Designing a minibinder for a SnoaL-like protein

The target is a SnoaL-like domain-containing protein from Mesorhizobium.

Target sequence: MEIRKGLDDLVQALRAKDIEALMAHYAAATVVFGIRPPLRIESADAYRKNFEAWFALVDGPIDYEVHELLVTVRDDVAFCYGLCHVRSKRTNGEKADYWVRVTSGLQLMSDRWMITHEHISMPIDLRTMQAQPEFQS

Starting minibinder: SGFGEPMESLLKEYFPKEDVDKAADIMIEKYGPEEVQEKVKEWLYESDEDFLLEAIELLKEIQK

Structure prediction before any mutation:
């Protein structure tokens, strides 16, 4: 399926920190709700810089795995979601190992499926207001 | 630091507080304190990531 193939390509670009290949998947007017400030990202240009900031803080490739991916397509609109396991080495020597839920909205534009919205989250323990970065499937 | 929240908390995740304070002082000298706060607000509310990138590059230089 073309959307799943595109998502595989996106994941490979992310792992390699290949900013040009990665950003090719995003529409110019993409809106993103991330797990960190800012409150929202309102363009592909801003999201590119957000990725560049993240990549600048990571040594080597990012280990990024998508689990439980579901894709729903109707006409020229689609959405997908899954559980993503992120592991990386920070430039300060610390290691990151956490899970996020990712939902993406896509639209068919000039025969290409482009992401127009992305939402990344973690569950929150409402008693402590702490994020819950660890999961077992 | 002179960056204020939430930028300070984000940067302290990767860099020592002392270095984040130094970077904020340098940016305040360069731009003035009101302009630094405007740039932090632009980052936070208007999707302008340029200042965050500038801060990260400065912090990397401080650590050399």
């Amino acid at each position: 399926m073309e959307i799943r193939k595109g998502l595989d390509d996106l994941v490979q670009a992310l792992r390699a920190k290949d900013i040009e290949a990665l950003m090719a998947h995003y529409a110019a007017a993409t809106v993103v709700f991330g797990i960190r400030p800012p409150l929202r990202i309102e363009s592909a240009d801003a999201y590119r810089k957000n990725f560049e900031a993240w990549f600048a803080l990571v040594d080597g490739p990012i280990d990024y795995e998508v689990h439980e991916l579901l894709v729903t397509v109707r006409d020229d609109v689609a959405f997908c979601y899954g559980l993503c396991h992120v592991r990386s080495k920070r430039t300060n020597g610390e290691k990151a190992d956490y899970w996020v839920r990712v939902t993406s909205g896509l639209q068919l534009m000039s025969d290409r499926w482009m992401i127009t919205h992305e939402h990344i989250s973690m569950p929150i323990d409402l008693r402590t207001m702490q994020a819950q970065p660890e999961f077992q499937s | 630091s002179g960056f204020g929240e939430p930028m300070e908390s984000l940067l302290k995740e990767y860099f020592p507080k002392e270095d984040v304070d130094k970077a904020a002082d340098i940016m305040i000298e360069k731009y003035g304190p009101e302009e630094v706060q405007e740039k932090v607000k632009e980052w936070l509310y208007e999707s302008d990531e340029d200042f965050l990138l500038e801060a990260i590059e400065l912090l990397k230089e401080i650590q050399k």

Every structure and binding outcome here is a computed prediction, with no experimental measurement behind it.

What happens when the starting binder takes the replacements E49Q and L53M, both in helix 4? Neither original residue has known contacts, because the starting design cannot be placed on the target with confidence. Predicted affinity stays about the same. The variant has no reliable placement either, so the starting sequence remains the template, the best design so far and the one that receives new replacements.

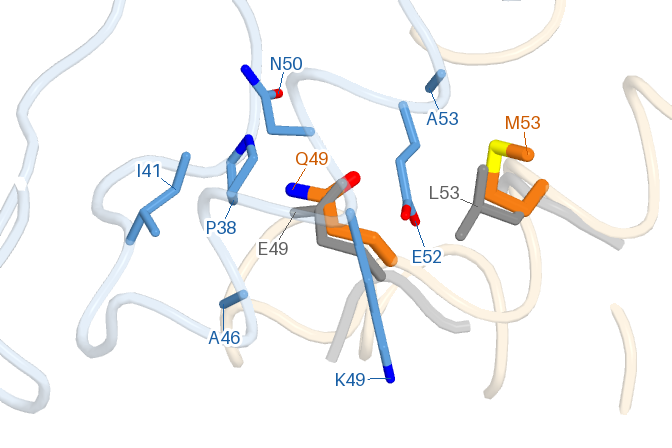
E49Q and L53M near target P38, I41, K49 and A53, with old side chains in gray, new ones in orange and target residues in blue. Dashes in these pictures mark polar contacts in a single prediction; the text counts only contacts that most of the models share.

How about P6R in helix 1 together with I56T in helix 4? Again, the old residues have no contacts that can be trusted. This design ranks worse and is set aside. Its position on the target is still uncertain, leaving no structural explanation for the drop.

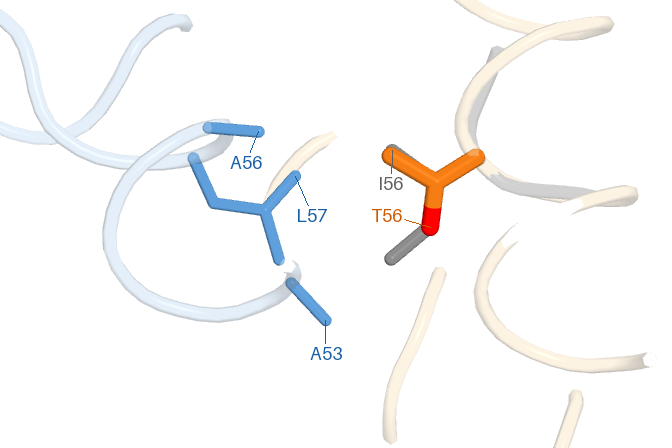
I56T with target residues A53, A56 and L57.

What does E49F do, putting an aromatic ring in place of a glutamate with no established partner? The design is predicted to bind far more tightly and becomes the template. It now settles into a clear pose, with the binder's F49 against the target's P38, I41, A46, K49 and N50. Proline, isoleucine, alanine and the carbon stem of lysine offer a largely nonpolar surface. The ring probably anchors the binder there in a way that neither glutamate nor glutamine can.

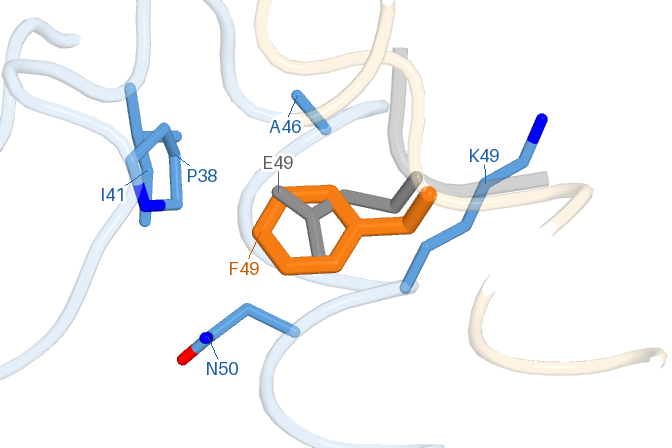
E49F among target residues P38, I41, A46, K49 and N50.

What comes of pairing Y14F in helix 1 with D19N in helix 2? The binder's Y14 hydrogen-bonds to target R36, rests against L57 and R90, and uses its backbone to bond with N92, while binder D19 has no lasting contact. Computed binding goes up, and both replacements enter the template. F14 lies against target R36, L57 and R90, its backbone bond shifts to T91, and binder L10 also reaches R36. N19 makes no steady contact. The ring may sit better without its hydroxyl, though this design alone cannot divide the credit.

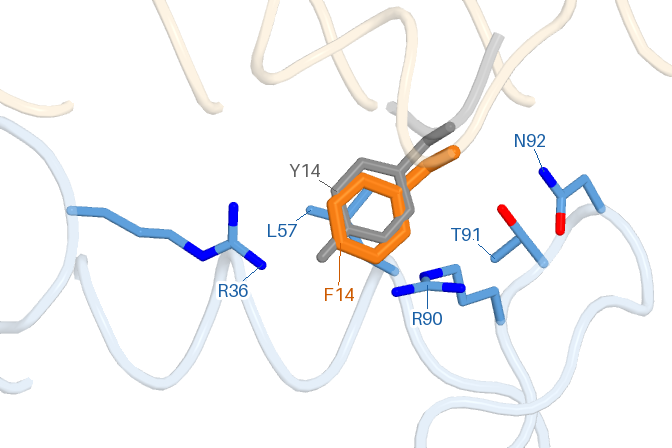
Y14F with target residues R36, L57, R90, T91 and N92.

How does F14N fare, with a small amide replacing the ring that lies against target R36, L57 and R90? It is a poorer predicted binder and is dropped. N14 still touches target L57 and makes a backbone bond to N92, but it leaves both arginines. The neighboring binder E13 also loses its packing and salt bridge with R90. The ring seems to support its neighbor's contacts as well as its own.

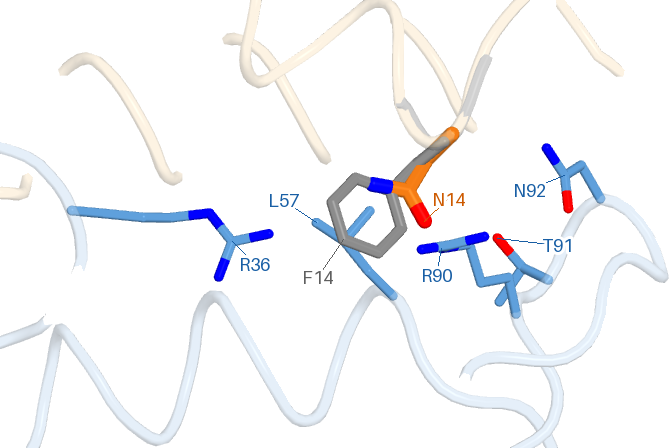
F14N beside target R36, L57, R90, T91 and N92.

What if W43S in helix 3 is combined with K60L in helix 4? The binder's W43 covers target P37 and P38, and its K60 donates a hydrogen bond to the backbone of target A56. Predicted affinity is lower, so the template stands. S43 only grazes P38, and L60 touches A56 but has no side-chain donor. Binder D50 gains packing with target K49, while binder L44 comes off P37 and E13 stops packing against R90. Aromatic rings stack well on prolines, making the tryptophan a plausible loss, but the lysine's bond may matter too.

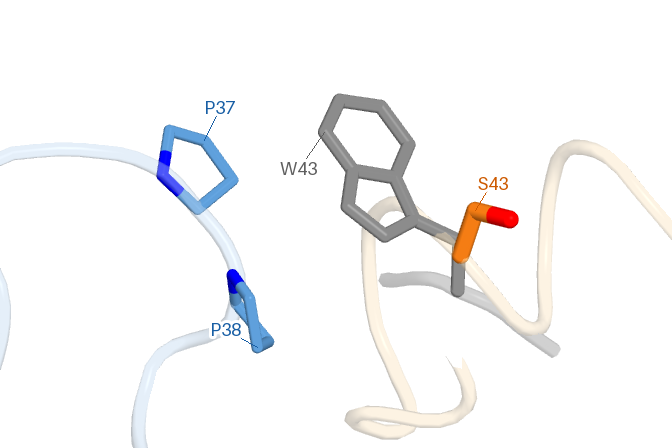
W43S next to target P37 and P38.

What is the effect of D50Q, at a helix 4 aspartate that forms a salt bridge with the target's K49? The design ranks far worse and is not kept. It no longer has a dependable pose. Glutamine is longer and uncharged, so the likely explanation is that the charge pair helps hold this helix in place, right beside the binder's F49.

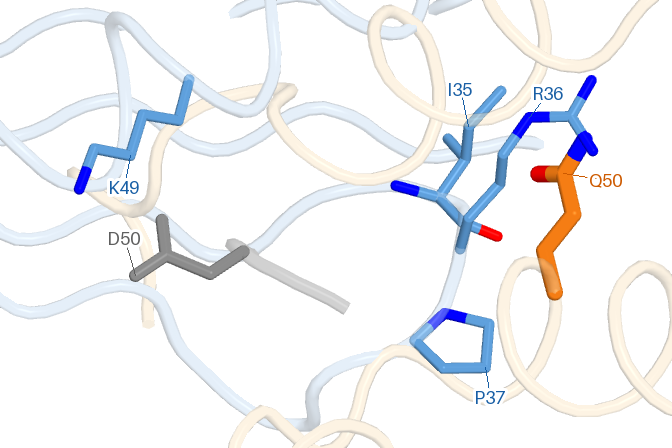
D50Q overlaid on the earlier design's pose, with target I35, R36, P37 and K49.

And F49V, where the binder's ring contacts target P38, I41, A46, K49 and N50? Computed binding goes down sharply, and phenylalanine stays. The valine variant cannot be placed with any certainty. Being nonpolar is apparently not enough here: a short, branched side chain probably cannot span the surface that the ring covers.

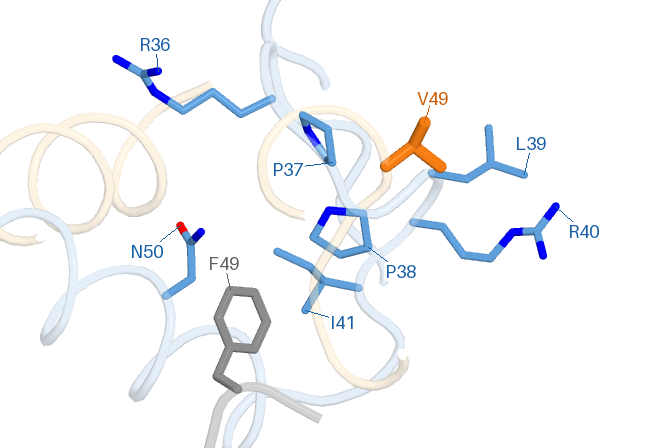
F49V set onto the earlier design's pose, near target P38, I41 and N50.

Where do P6A and E57K take the binder? Its P6 rests on the target's P37, while its E57, in helix 4, has no steady partner. The pair is predicted to bind more tightly and is carried forward. A6 makes only a glancing contact with P37, and K57 forms no lasting one, so the contacts do not explain the gain. Alanine may suit helix 1 better than proline, or the charge reversal may help, but the two are not tested separately.

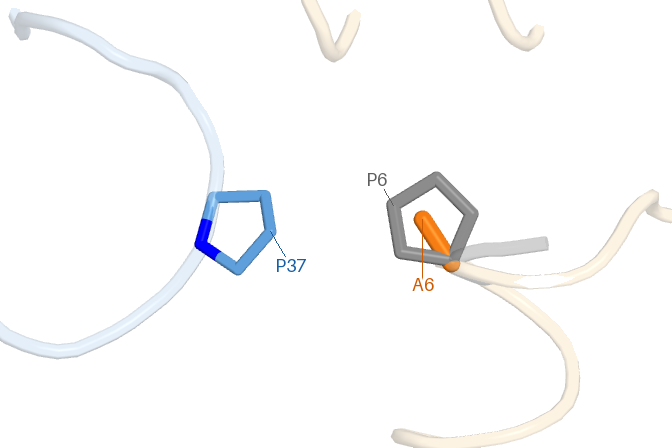
P6A with the target's P37.

How does the template respond to E13I with L44V? Binder E13 forms salt bridges with target R36 and R90, lies along R90 and makes a backbone bond to N92. Binder L44, in helix 3, touches target P37. The result is a poorer predicted binder, and neither replacement stays. I13 keeps the R90 packing and the backbone bond but cannot form salt bridges. V44 leaves P37 and shows a backbone-to-backbone bond with target L39, while binder S47 picks up P38. Either the missing charge or the shorter side chain at 44 could be responsible.

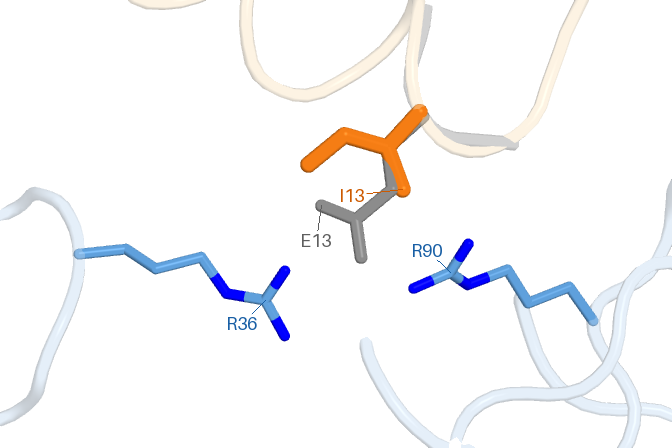
E13I with target arginines R36 and R90.

What about restoring two starting residues, through A6P and F14Y? In the template, A6 just brushes target P37, and F14 sits against target L57 and R90 with a backbone bond to T91. Predicted affinity is much lower, and the template is unchanged. P6 regains its contact with P37. Y14 keeps L57 and R90 and hydrogen-bonds to R36, but the T91 bond is gone. The restored contacts evidently do not offset the cost, whichever replacement causes it.

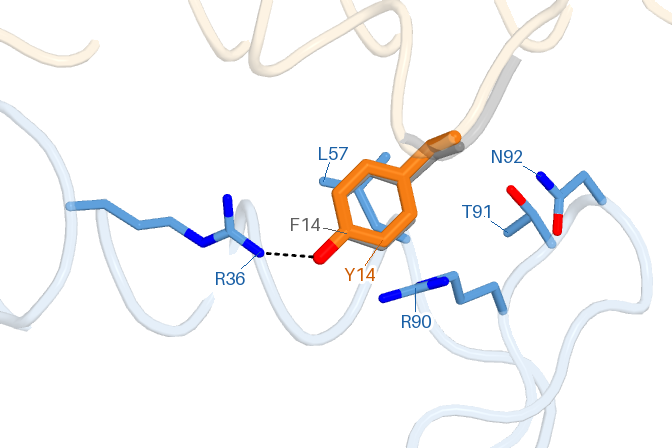
F14Y near target R36, L57, R90, T91 and N92.

What happens with two loop replacements, P16S and S47A? The binder's P16 has no regular contact with the target, whereas its S47 touches target I41. This design is predicted to bind far more weakly and is discarded. No trustworthy pose remains. Proline restricts a loop's shape and serine can hydrogen-bond through its hydroxyl, so either replacement might loosen the geometry that presents the binder's contact residues.

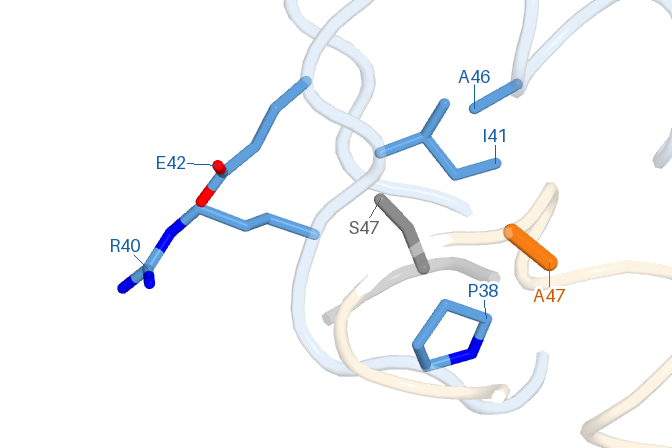
S47A superimposed on the earlier design's pose, with target P38, R40, I41, E42 and A46.

What does F14Y do alone, adding a hydroxyl to the ring that meets target L57 and R90 beside the backbone bond to T91? It ranks far worse, so F14 is retained. The model can no longer settle on a pose. With nothing else changed, the hydroxyl is enough to account for the loss, which suggests that Y14F contributed to the earlier gain alongside D19N.

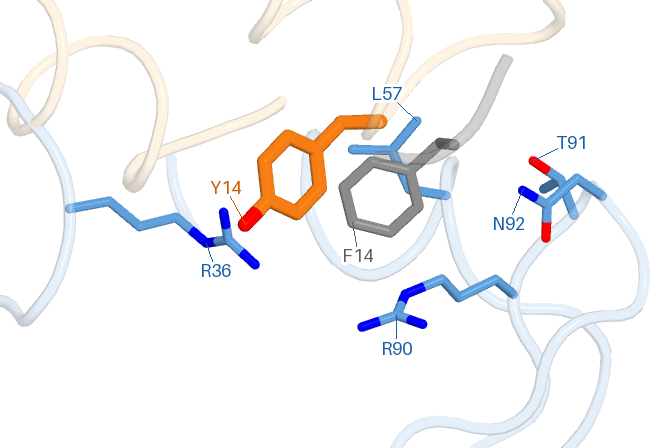
F14Y laid over the earlier design's pose, with target R36, L57, R90, T91 and N92.

How about K12A, at a helix 1 lysine with no steady target contact? Computed binding goes up, and this becomes the template. A12 has no lasting contact either, so any explanation is indirect. Alanine favors helices, and removing a positive charge next to binder E13 may ease the approach to the target's R36 and R90.

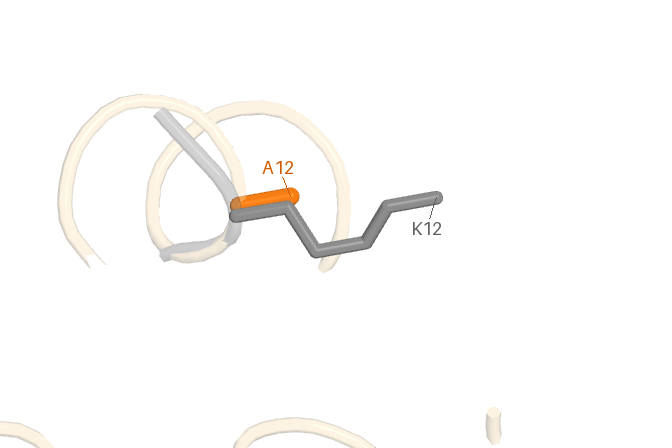
K12A, with no target residue near enough to be drawn.

What follows from E13T together with L53M? Binder E13 pairs with target R36 and R90, and binder L53 lies across target K49, E52 and A53. Predicted affinity is far lower, and both replacements are dropped. T13 preserves the R90 packing and the backbone bond to N92, but the salt bridges vanish and binder F14 slips off R36. M53 keeps target E52 and A53 while losing K49. Both designs that remove the charge at 13 rank worse, which points to the glutamate, although each carries a second replacement.

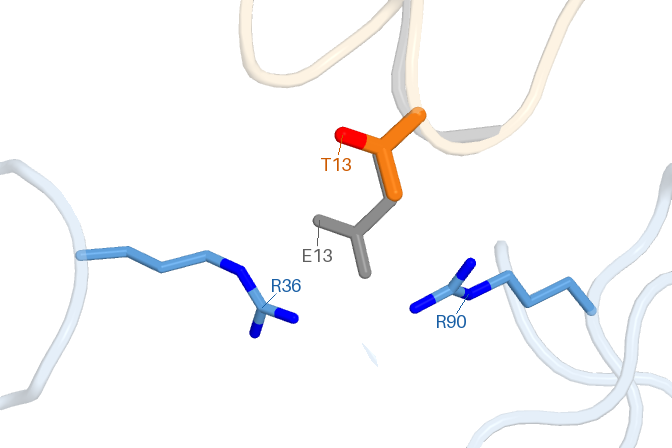
E13T beside the target's R36 and R90.

How does F14W compare, with a larger ring where the binder meets target R36, L57 and R90 and bonds through its backbone to T91? It is a much poorer predicted binder and is not adopted. W14 keeps L57 and R90 but loses R36, which binder L10 now touches, and its backbone bond moves to N92. Binder E13 loses its own N92 bond, and binder L44 loses both its P37 contact and its backbone bond with target L39. The extra bulk appears to shift the binder enough to disturb helix 3 as well.

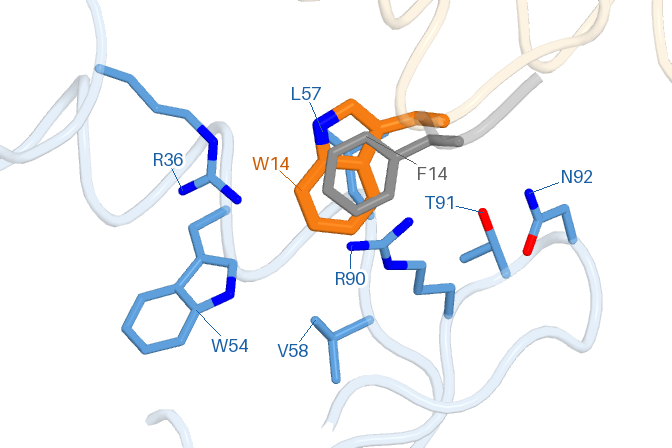
F14W among target R36, W54, L57, V58, R90, T91 and N92.

And what does F14Y do in the template that carries A12, where F14 contacts target R36, L57 and R90 and bonds to T91? It is predicted to bind more weakly, so the template holds. Y14 stays against L57 and R90, but trades packing on R36 for a hydrogen bond and loses the backbone bond to T91. The hydroxyl probably nudges the ring out of its best position, at a cost that its hydrogen bond does not repay.

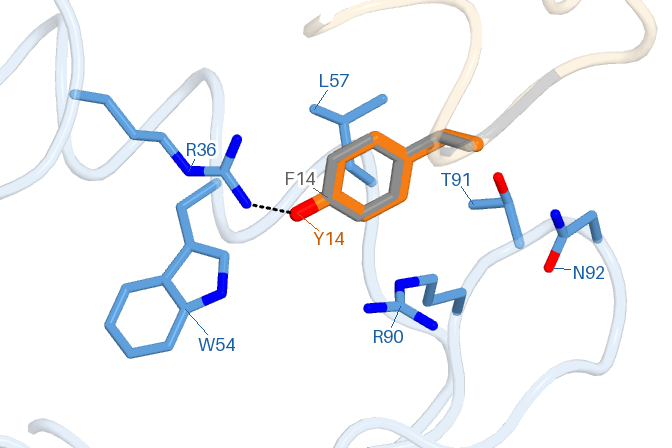
F14Y with target R36, W54, L57, R90, T91 and N92.

The best design overall carries P6A, K12A, Y14F, D19N, E49F and E57K. It ranks far better than the start and has a confidently predicted interface.

Final minibinder: SGFGEAMESLLAEFFPKENVDKAADIMIEKYGPEEVQEKVKEWLYESDFDFLLEAIKLLKEIQK

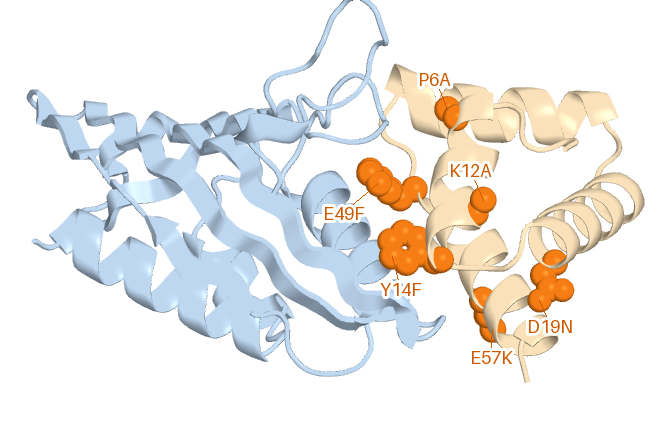
The final complex, with the target in pale blue, the binder in pale orange and the side chains that differ from the start as orange spheres.

The predictions favor a binder built around two phenylalanines, each beside an acidic residue. F49 covers the target surface around P38, I41 and A46, while D50 pairs with target K49. F14 fits against target R36, L57 and R90, while E13 forms salt bridges with both arginines. The evidence for the charge at 50 is direct, and that for 13 comes only from paired replacements.

The modelled interface around these anchors is mostly nonpolar packing. Binder W43 and L44 cover the target's P37 and P38 prolines, and binder F15, L53 and I56 line the target helix from K49 to L57. Hydrogen bonds to the target's backbone run from binder L44 to L39, S47 to E42 and K60 to A56. These supporting positions are less well tested individually.

The predictions argue against a small or polar side chain at binder position 49, against asparagine, tyrosine or tryptophan at 14, and against neutralizing the acidic residues. They also favor keeping W43, K60 and the loop residues P16 and S47, and accept alanine at 6 and 12, where direct contact with the target is slight or absent.